Side-chain swaps in a minibinder against a Pseudomonadaceae transposase

The target was a transposase from Pseudomonadaceae, possibly a single domain of it: MSTDAQTIVTLLDQQYEQLLVDARCLAASYVDASIKKYKKTGVKSVVAAVSIKQTSPNAYSIYWCKLVPLQGQKNKFAPLTIAKGNGKHKYPASSFEFVEYTYRRLVLQVESRLAEIRRIASENRQLRRTLVAYEKKLSRYQALNHDPLY

The starting binder was: VDITEALERFAEVDPEIRFDFEAMKARFAAAPEEYSDEDWFLRGMFLVGKFSARHGLEALPADMRGPNQ

A model of the two together, with the target as the first chain:
């Protein structure tokens, strides 16, 4: 792969990692806002939590889980992954019907921003794949056309 | 998973969770009549969520992680 292509791939990878940082910062802000806004009225016993998982060496997934209290066991909980359903980059609003109505608007705002990050991250990976494929084709062309014409 | 035990473990490995957990303990101690056991559990679960966003769901114990935990 050419030096120019390697530079572009490196920049795409750096941007992809910045999107992960952005998602983590948004998740932290969501926790802080949740604590400040809903301490009196909003959240009962089930918490919507953002989770970020590395799915391969060069890929991550940003998803939601429920933190569900275990019945009959004080101070104990279980995490439960929320299925994204048919949405490609965005959870449908119905996925958060378990959330109390006064808290749900915050969750939907956070999810809308996470969906933007997921969409841009997906496009970043697609551009990277396209560039790598193009460089392979260009290299084949250049190798075939090395000989001078007379 | 016991929320307090989980937070103690997370605080050992993540200074940001440690700071938040210490602040939570101080707040509950300063005004015990304003906070219930449910408040402790809910705020604890928000901090578990913060840890999960930083380290991933697999870092959360399912029964405090079976044999290697």
């Amino acid at each position: 792969m050419s030096t120019d292509a390697q530079t572009i791939v490196t920049l795409l990878d750096q941007q992809y990692e910045q999107l992960l940082v952005d998602a983590r910062c948004l998740a932290a802000s969501y926790v802080d806002a949740s604590i400040k806004k809903y301490k009196k009225t909003g959240v009962k016993s089930v918490v919507a939590a953002v989770s970020i998982k590395q799915t391969s060496p060069n890929a991550y997934s940003i998803y939601w889980c429920k933190l569900v209290p275990l019945q009959g066991q004080k101070n104990k909980f279980a995490p439960l992954t929320i299925a994204k359903g048919n949405g490609k980059h965005k959870y449908p609003a119905s996925s958060f019907e378990f959330v109390e109505y006064t808290y749900r608007r915050l969750v939907l705002q956070v999810e809308s921003r996470l969906a933007e990050i997921r969409r841009i991250a997906s496009e970043n990976r697609q551009l990277r794949r396209t560039l790598v494929a193009y460089e392979k084709k260009l290299s084949r062309y250049q190798a075939l056309n090395h000989d001078p014409l007379y | 998973v016991d929320i307090t035990e989980a937070l103690e473990r997370f605080a050992e490995v993540d200074p940001e969770i440690r700071f938040d957990f210490e602040a939570m303990k101080a707040r509950f101690a300063a005004a015990p009549e304003e906070y219930s056991d449910e408040d402790w559990f809910l705020r604890g679960m928000f901090l578990v969520g913060k840890f999960s966003a930083r380290h991933g769901l697999e870092a959360l114990p399912a029964d405090m992680r079976g044999p290697n935990q």

All structures and binding outcomes here came from computed predictions of the interface, not from measurement.

1. K50R was predicted to be tolerated, with no clear gain, and was not kept. Lys50, in the binder's third helix, lay against target Val31. Arginine preserved that contact and added a salt bridge to target Asp32, but binder Phe46 lost touch with target Val47, possibly offsetting the benefit.

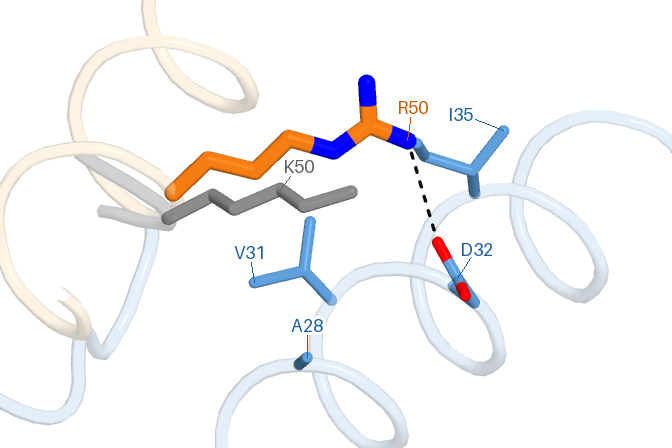
K50R beside target Val31 and Asp32, with the old side chain gray, the new one orange and target residues blue. Throughout, dashed lines are the polar contacts of just the one model drawn; only those that persist from model to model count as bonds in the text.

2. With I3L and A53L, predicted affinity fell sharply. In the binder's first helix, Ile3 had contacted target Asn75 and Phe77, while Ala53, in the third, had grazed target Arg24, Ala27 and the Val50–Ile52 strand. The variant could not be placed reliably. Leucine may have overcrowded position 53, though neither swap was isolated.

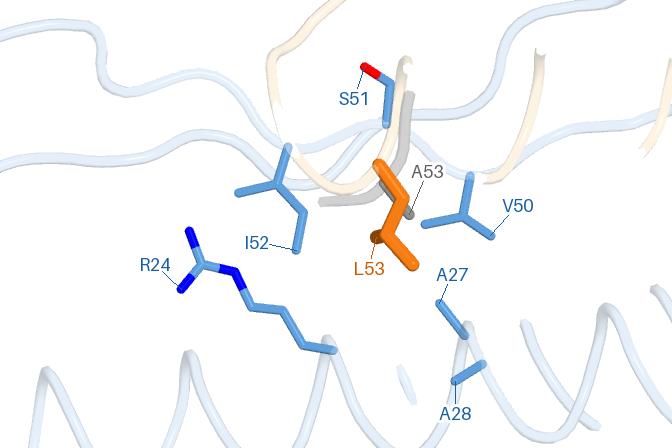
A53L near target Arg24, Ala27 and Val50.

3. F46V with A53V was predicted to be severely damaging. Binder Phe46, in the third helix, had nestled among target Ser34, Ile35, Val47 and Tyr103. No dependable complex emerged. Valine may have underfilled that largely hydrophobic site or crowded position 53, and it also suits helices poorly.

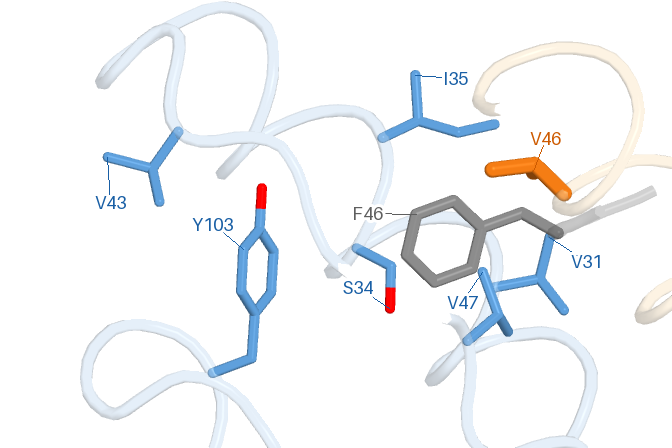
F46V among target Ser34, Ile35, Val47 and Tyr103.

4. The candidate carrying F46Y and L57A underperformed in silico. Binder Tyr46 retained the ring's other contacts but lost target Tyr103. In the loop after the third helix, Ala57 kept a backbone hydrogen bond to target Ser51 but could not reach target Cys65 and Pro79 as leucine had. Either loss could have explained the decline.

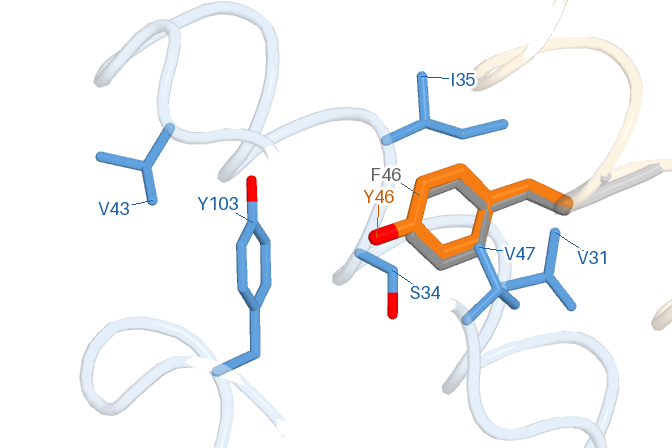
F46Y with target Ile35, Val47 and Tyr103.

5. Computed binding went down with V1M. At the binder's N-terminus, Val1 had rested against target Phe77 and shared a backbone hydrogen bond with it, whereas methionine only brushed the area. New contacts from binder Met64 and Pro67, to target Phe77 and Leu80 respectively, apparently did not make up for the lost backbone pairing.

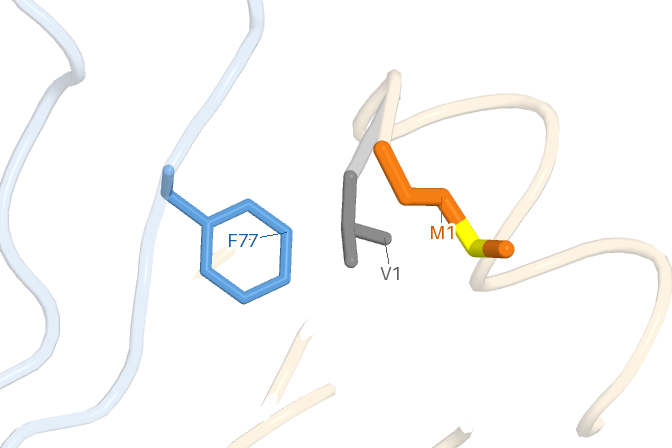
V1M next to target Phe77.

6. I3M and F41E were expected to reduce affinity greatly. Binder Phe41, in the third helix, had covered target Pro69 and Asn75–Phe77, adjoining the contacts of binder Ile3. The variant's placement was uncertain. A charge on this partly nonpolar surface was a plausible cause, although Met3 may have contributed.

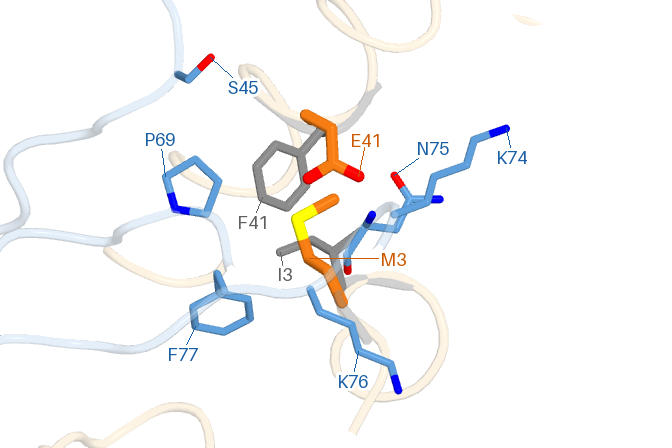
F41E and I3M, laid onto the earlier design's pose, near target Pro69, Asn75 and Phe77.

7. L42Q was predicted to be strongly advantageous and became the running best. Leu42, in the binder's third helix, had touched only target Lys44. Glutamine kept that contact, reached target Tyr38 and hydrogen-bonded to the backbone of target Ser45, suggesting that this loop offered a polar partner leucine could not use. Binder Asp39 also gained a salt bridge to target Lys44, and binder Ala53 settled against target Ala27.

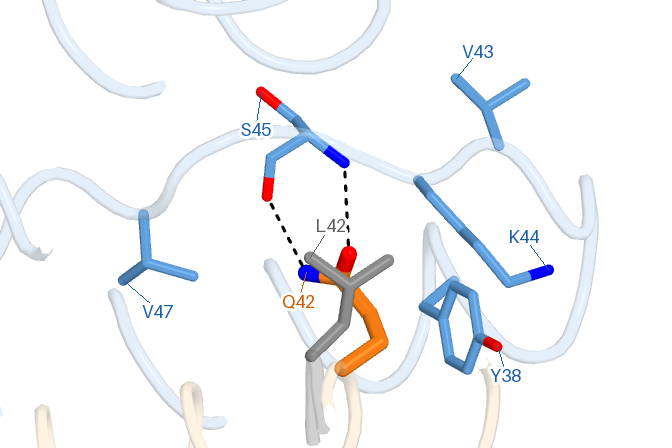
L42Q with target Tyr38, Lys44 and Ser45.

8. G66N left computed binding essentially unchanged and was not retained. Neither residue at this position in the binder's C-terminal tail engaged the target consistently. Binder Asp2 lost its contact with target Lys76 at no evident cost.

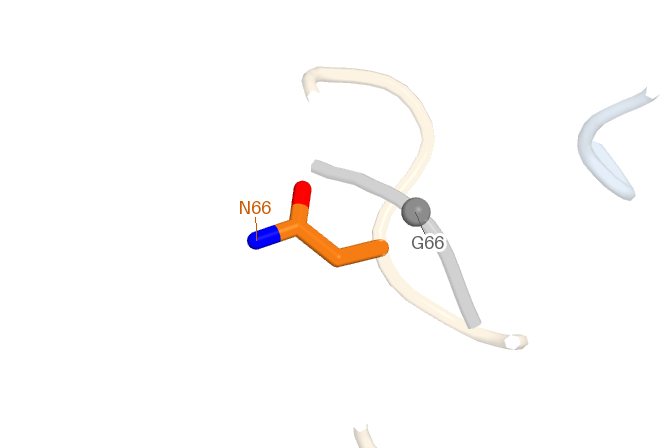
G66N, with no target residue near enough to be drawn.

9. Predicted affinity dropped steeply with V1R, I3H, D39I and K50M, and no credible binding mode remained. Isoleucine could not reproduce the hydrogen bond and salt bridge from binder Asp39, in the third helix, to target Tyr38 and Lys44. Both N-terminal partners of target Phe77 also became polar, and the partner of target Val31 lost its charge. Responsibility could not be divided.

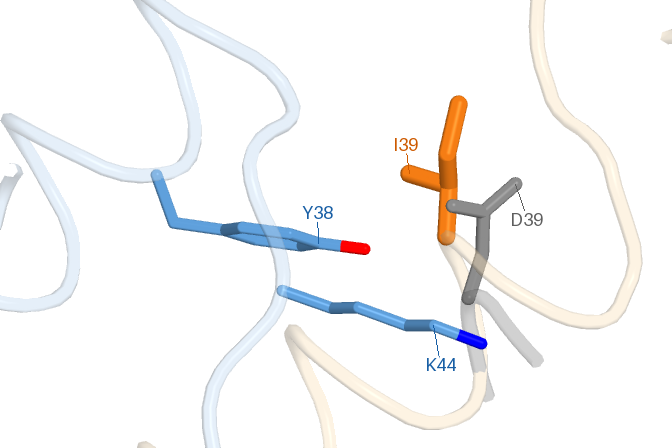
D39I beside target Tyr38 and Lys44.

10. F41N, Q42R, G49F and E58D underperformed badly in silico, giving no trustworthy complex. The swaps removed the binder's ring beside target Pro69, put a positive charge near target Lys44, and shortened the loop residue that had hydrogen-bonded to target Tyr63. Binder Gly49, in the third helix, had lain close to target Val31, Ala49 and Leu67, where a phenyl ring probably lacked room.

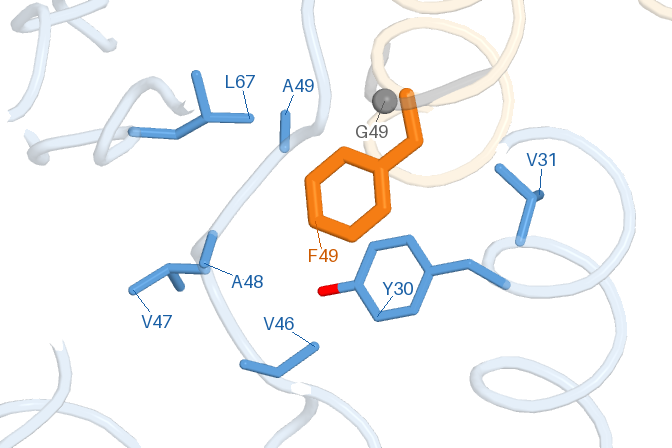
G49F among target Val31, Ala49 and Leu67.

11. Together, A6L, R43K, F46I and E58P were predicted to be highly damaging. Binder Ala6, in the first helix, had skimmed target Phe77, and Arg43, in the third, had leaned on target Tyr38 near the like-charged Lys39. With no reliable complex, the cause stayed open. Losing the Phe46 ring was one possibility, and proline's inability to replace the Glu58 side-chain hydrogen bond was another.

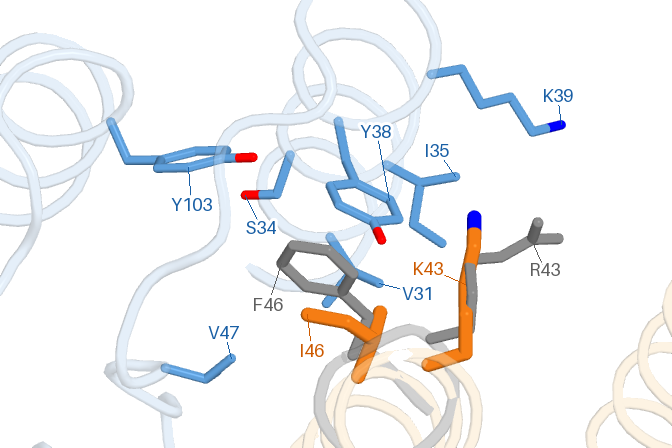
F46I and R43K, laid onto the earlier design's pose, near target Ile35, Tyr38 and Lys39.

12. Computed binding went up with G49A and E58Q, making this candidate the running best. The new methyl group at binder position 49 met target Ala49, plausibly filling a small gap while steadying the helix. Binder Gln58 stayed against target Lys53 but hydrogen-bonded to the backbone of target Ile52 instead of to Tyr63. Either swap may have supplied the gain.

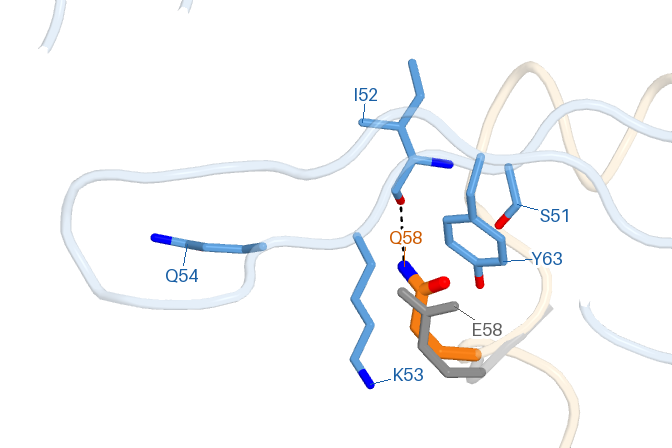
E58Q with target Ile52, Lys53 and Tyr63.

13. I3L, R43E, K50R and G66N were expected to enhance affinity, and all passed into the running best. Binder Leu3 preserved isoleucine's contacts, including a backbone hydrogen bond to target Asn75, which binder Thr4 now bonded as well. Binder Glu43 remained against target Tyr38 and ended the like-charge pairing with target Lys39. Arg50 again bridged to target Asp32, while Asn66 only grazed target Ala78. Better charge matching was a reasonable explanation, though K50R alone had been neutral. The acceptance of Leu3 also pointed to A53L as the likelier problem in the second candidate.

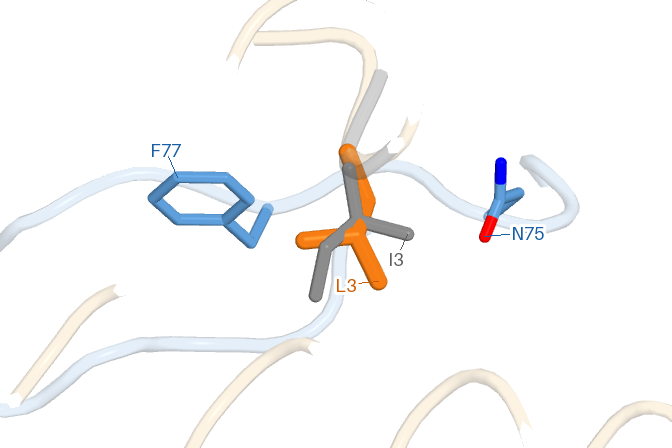
I3L beside target Asn75 and Phe77.

14. With L3S and D39Y, predicted affinity fell. Binder Ser3 still touched target Phe77 and added a hydrogen bond to the backbone of target Asn75, but the bond from binder Thr4 disappeared. Binder Tyr39 lay against target Tyr38 without aspartate's hydrogen bond or salt bridge. Although binder Glu38 took over the bridge to target Lys44 and Phe41 regained target Phe77, the exchange was apparently insufficient.

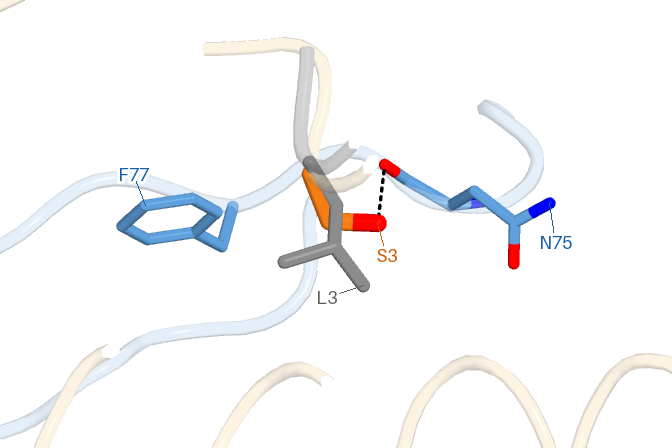
L3S beside target Asn75 and Phe77.

15. F41M and N66L were predicted to be tolerated, leaving the running best in place. Binder Met41 held target Pro69 and Asn75 but gave up Lys76, suggesting that a long nonpolar chain could stand in for the ring. Binder Leu66 found no lasting partner.

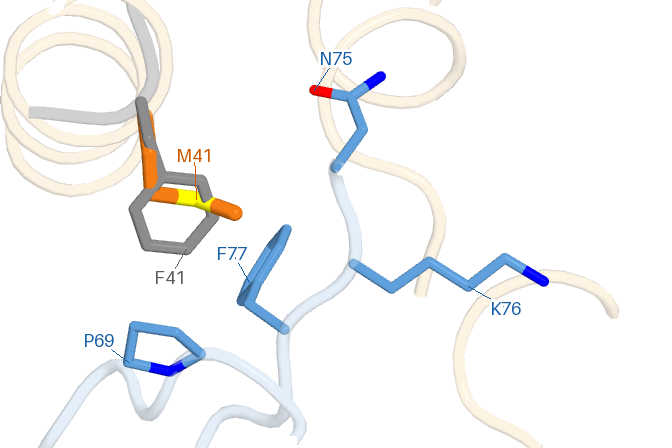
F41M near target Pro69, Asn75 and Lys76.

16. V1G, F21Y, V48L and S52I made little difference in silico and were not adopted. Binder Gly1 kept the backbone bond to target Phe77, suggesting that this mattered more than valine's side chain. Position 21, in the binder's second helix, stayed off the interface. In the third, Leu48 matched valine's contacts with target Leu67 and Phe77, while Ile52 traded a hydrogen bond to the target Val50 backbone for packing against target Ala49 and Ser51. Binder Ala53 also lost its bond to target Val50, while small contacts appeared elsewhere.

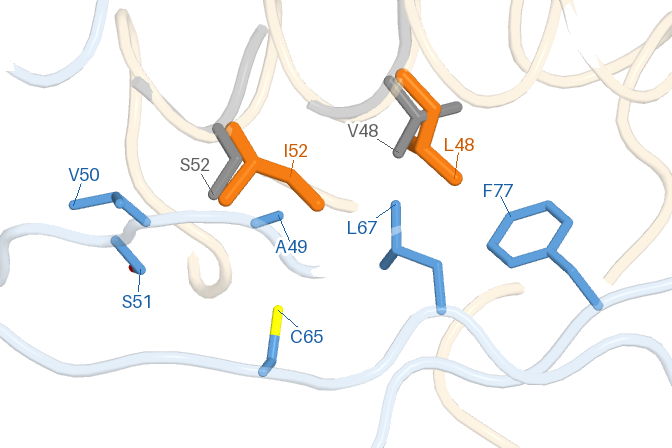
S52I and V48L near target Ala49, Ser51, Leu67 and Phe77.

17. Computed binding went down steeply with D2N, A49I, R50V and L57F. Binder Asn2 loosened from target Lys76, and Val50 lacked the bridge to target Asp32. The larger binder residues touched more: Ile49 added target Val31 and Val47, and Phe57 added target Leu67 and Pro79. However, the backbone bond to target Ser51 vanished, and binder Phe46 lost target Val47 and Tyr103. The extra bulk may have unseated the helix.

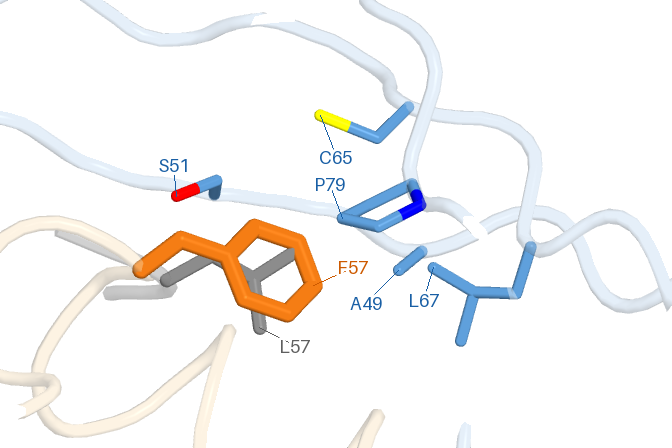
L57F among target Ser51, Cys65, Leu67 and Pro79.

The thirteenth candidate was the best overall, combining I3L, L42Q, R43E, G49A, K50R, E58Q and G66N for a predicted affinity far above that of the start: VDLTEALERFAEVDPEIRFDFEAMKARFAAAPEEYSDEDWFQEGMFLVARFSARHGLQALPADMRNPNQ

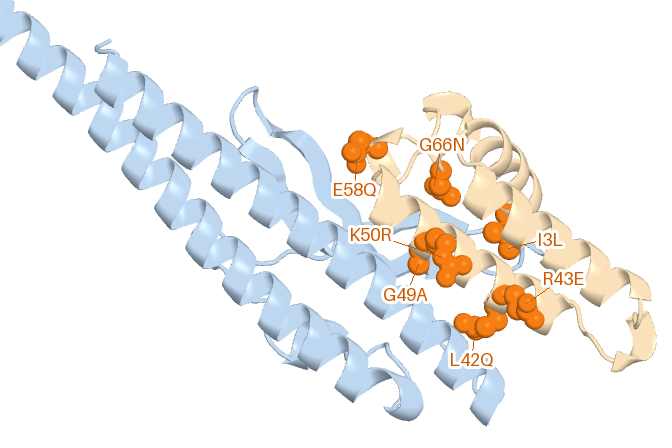
The final complex, with the target pale blue, the binder pale orange and side chains that differ from the start as orange spheres.

Against this target, the predictions favored an interface carried by the binder's third helix and secured at either side by backbone hydrogen bonds, from positions 1 and 3 to target Phe77 and Asn75 and from position 57 to target Ser51. The preferred nonpolar core had phenylalanine at 46, phenylalanine or methionine at 41, and medium aliphatic chains at 3, 48 and 57, alongside the unvaried Met45. Alanine suited the close approaches at 49 and 53.

Around that core, the clearest predicted gain came from glutamine at binder position 42, facing the backbone of target Ser45. Aspartate at 39, glutamate at 43, arginine at 50 and glutamine at 58 complemented nearby polar groups, while position 66 seemed indifferent. The predictions disfavored methionine at 1 and, though only in combined swaps, bulk at 49 or 53, polar residues at 41, and replacement of Asp39, Phe46 or Leu57.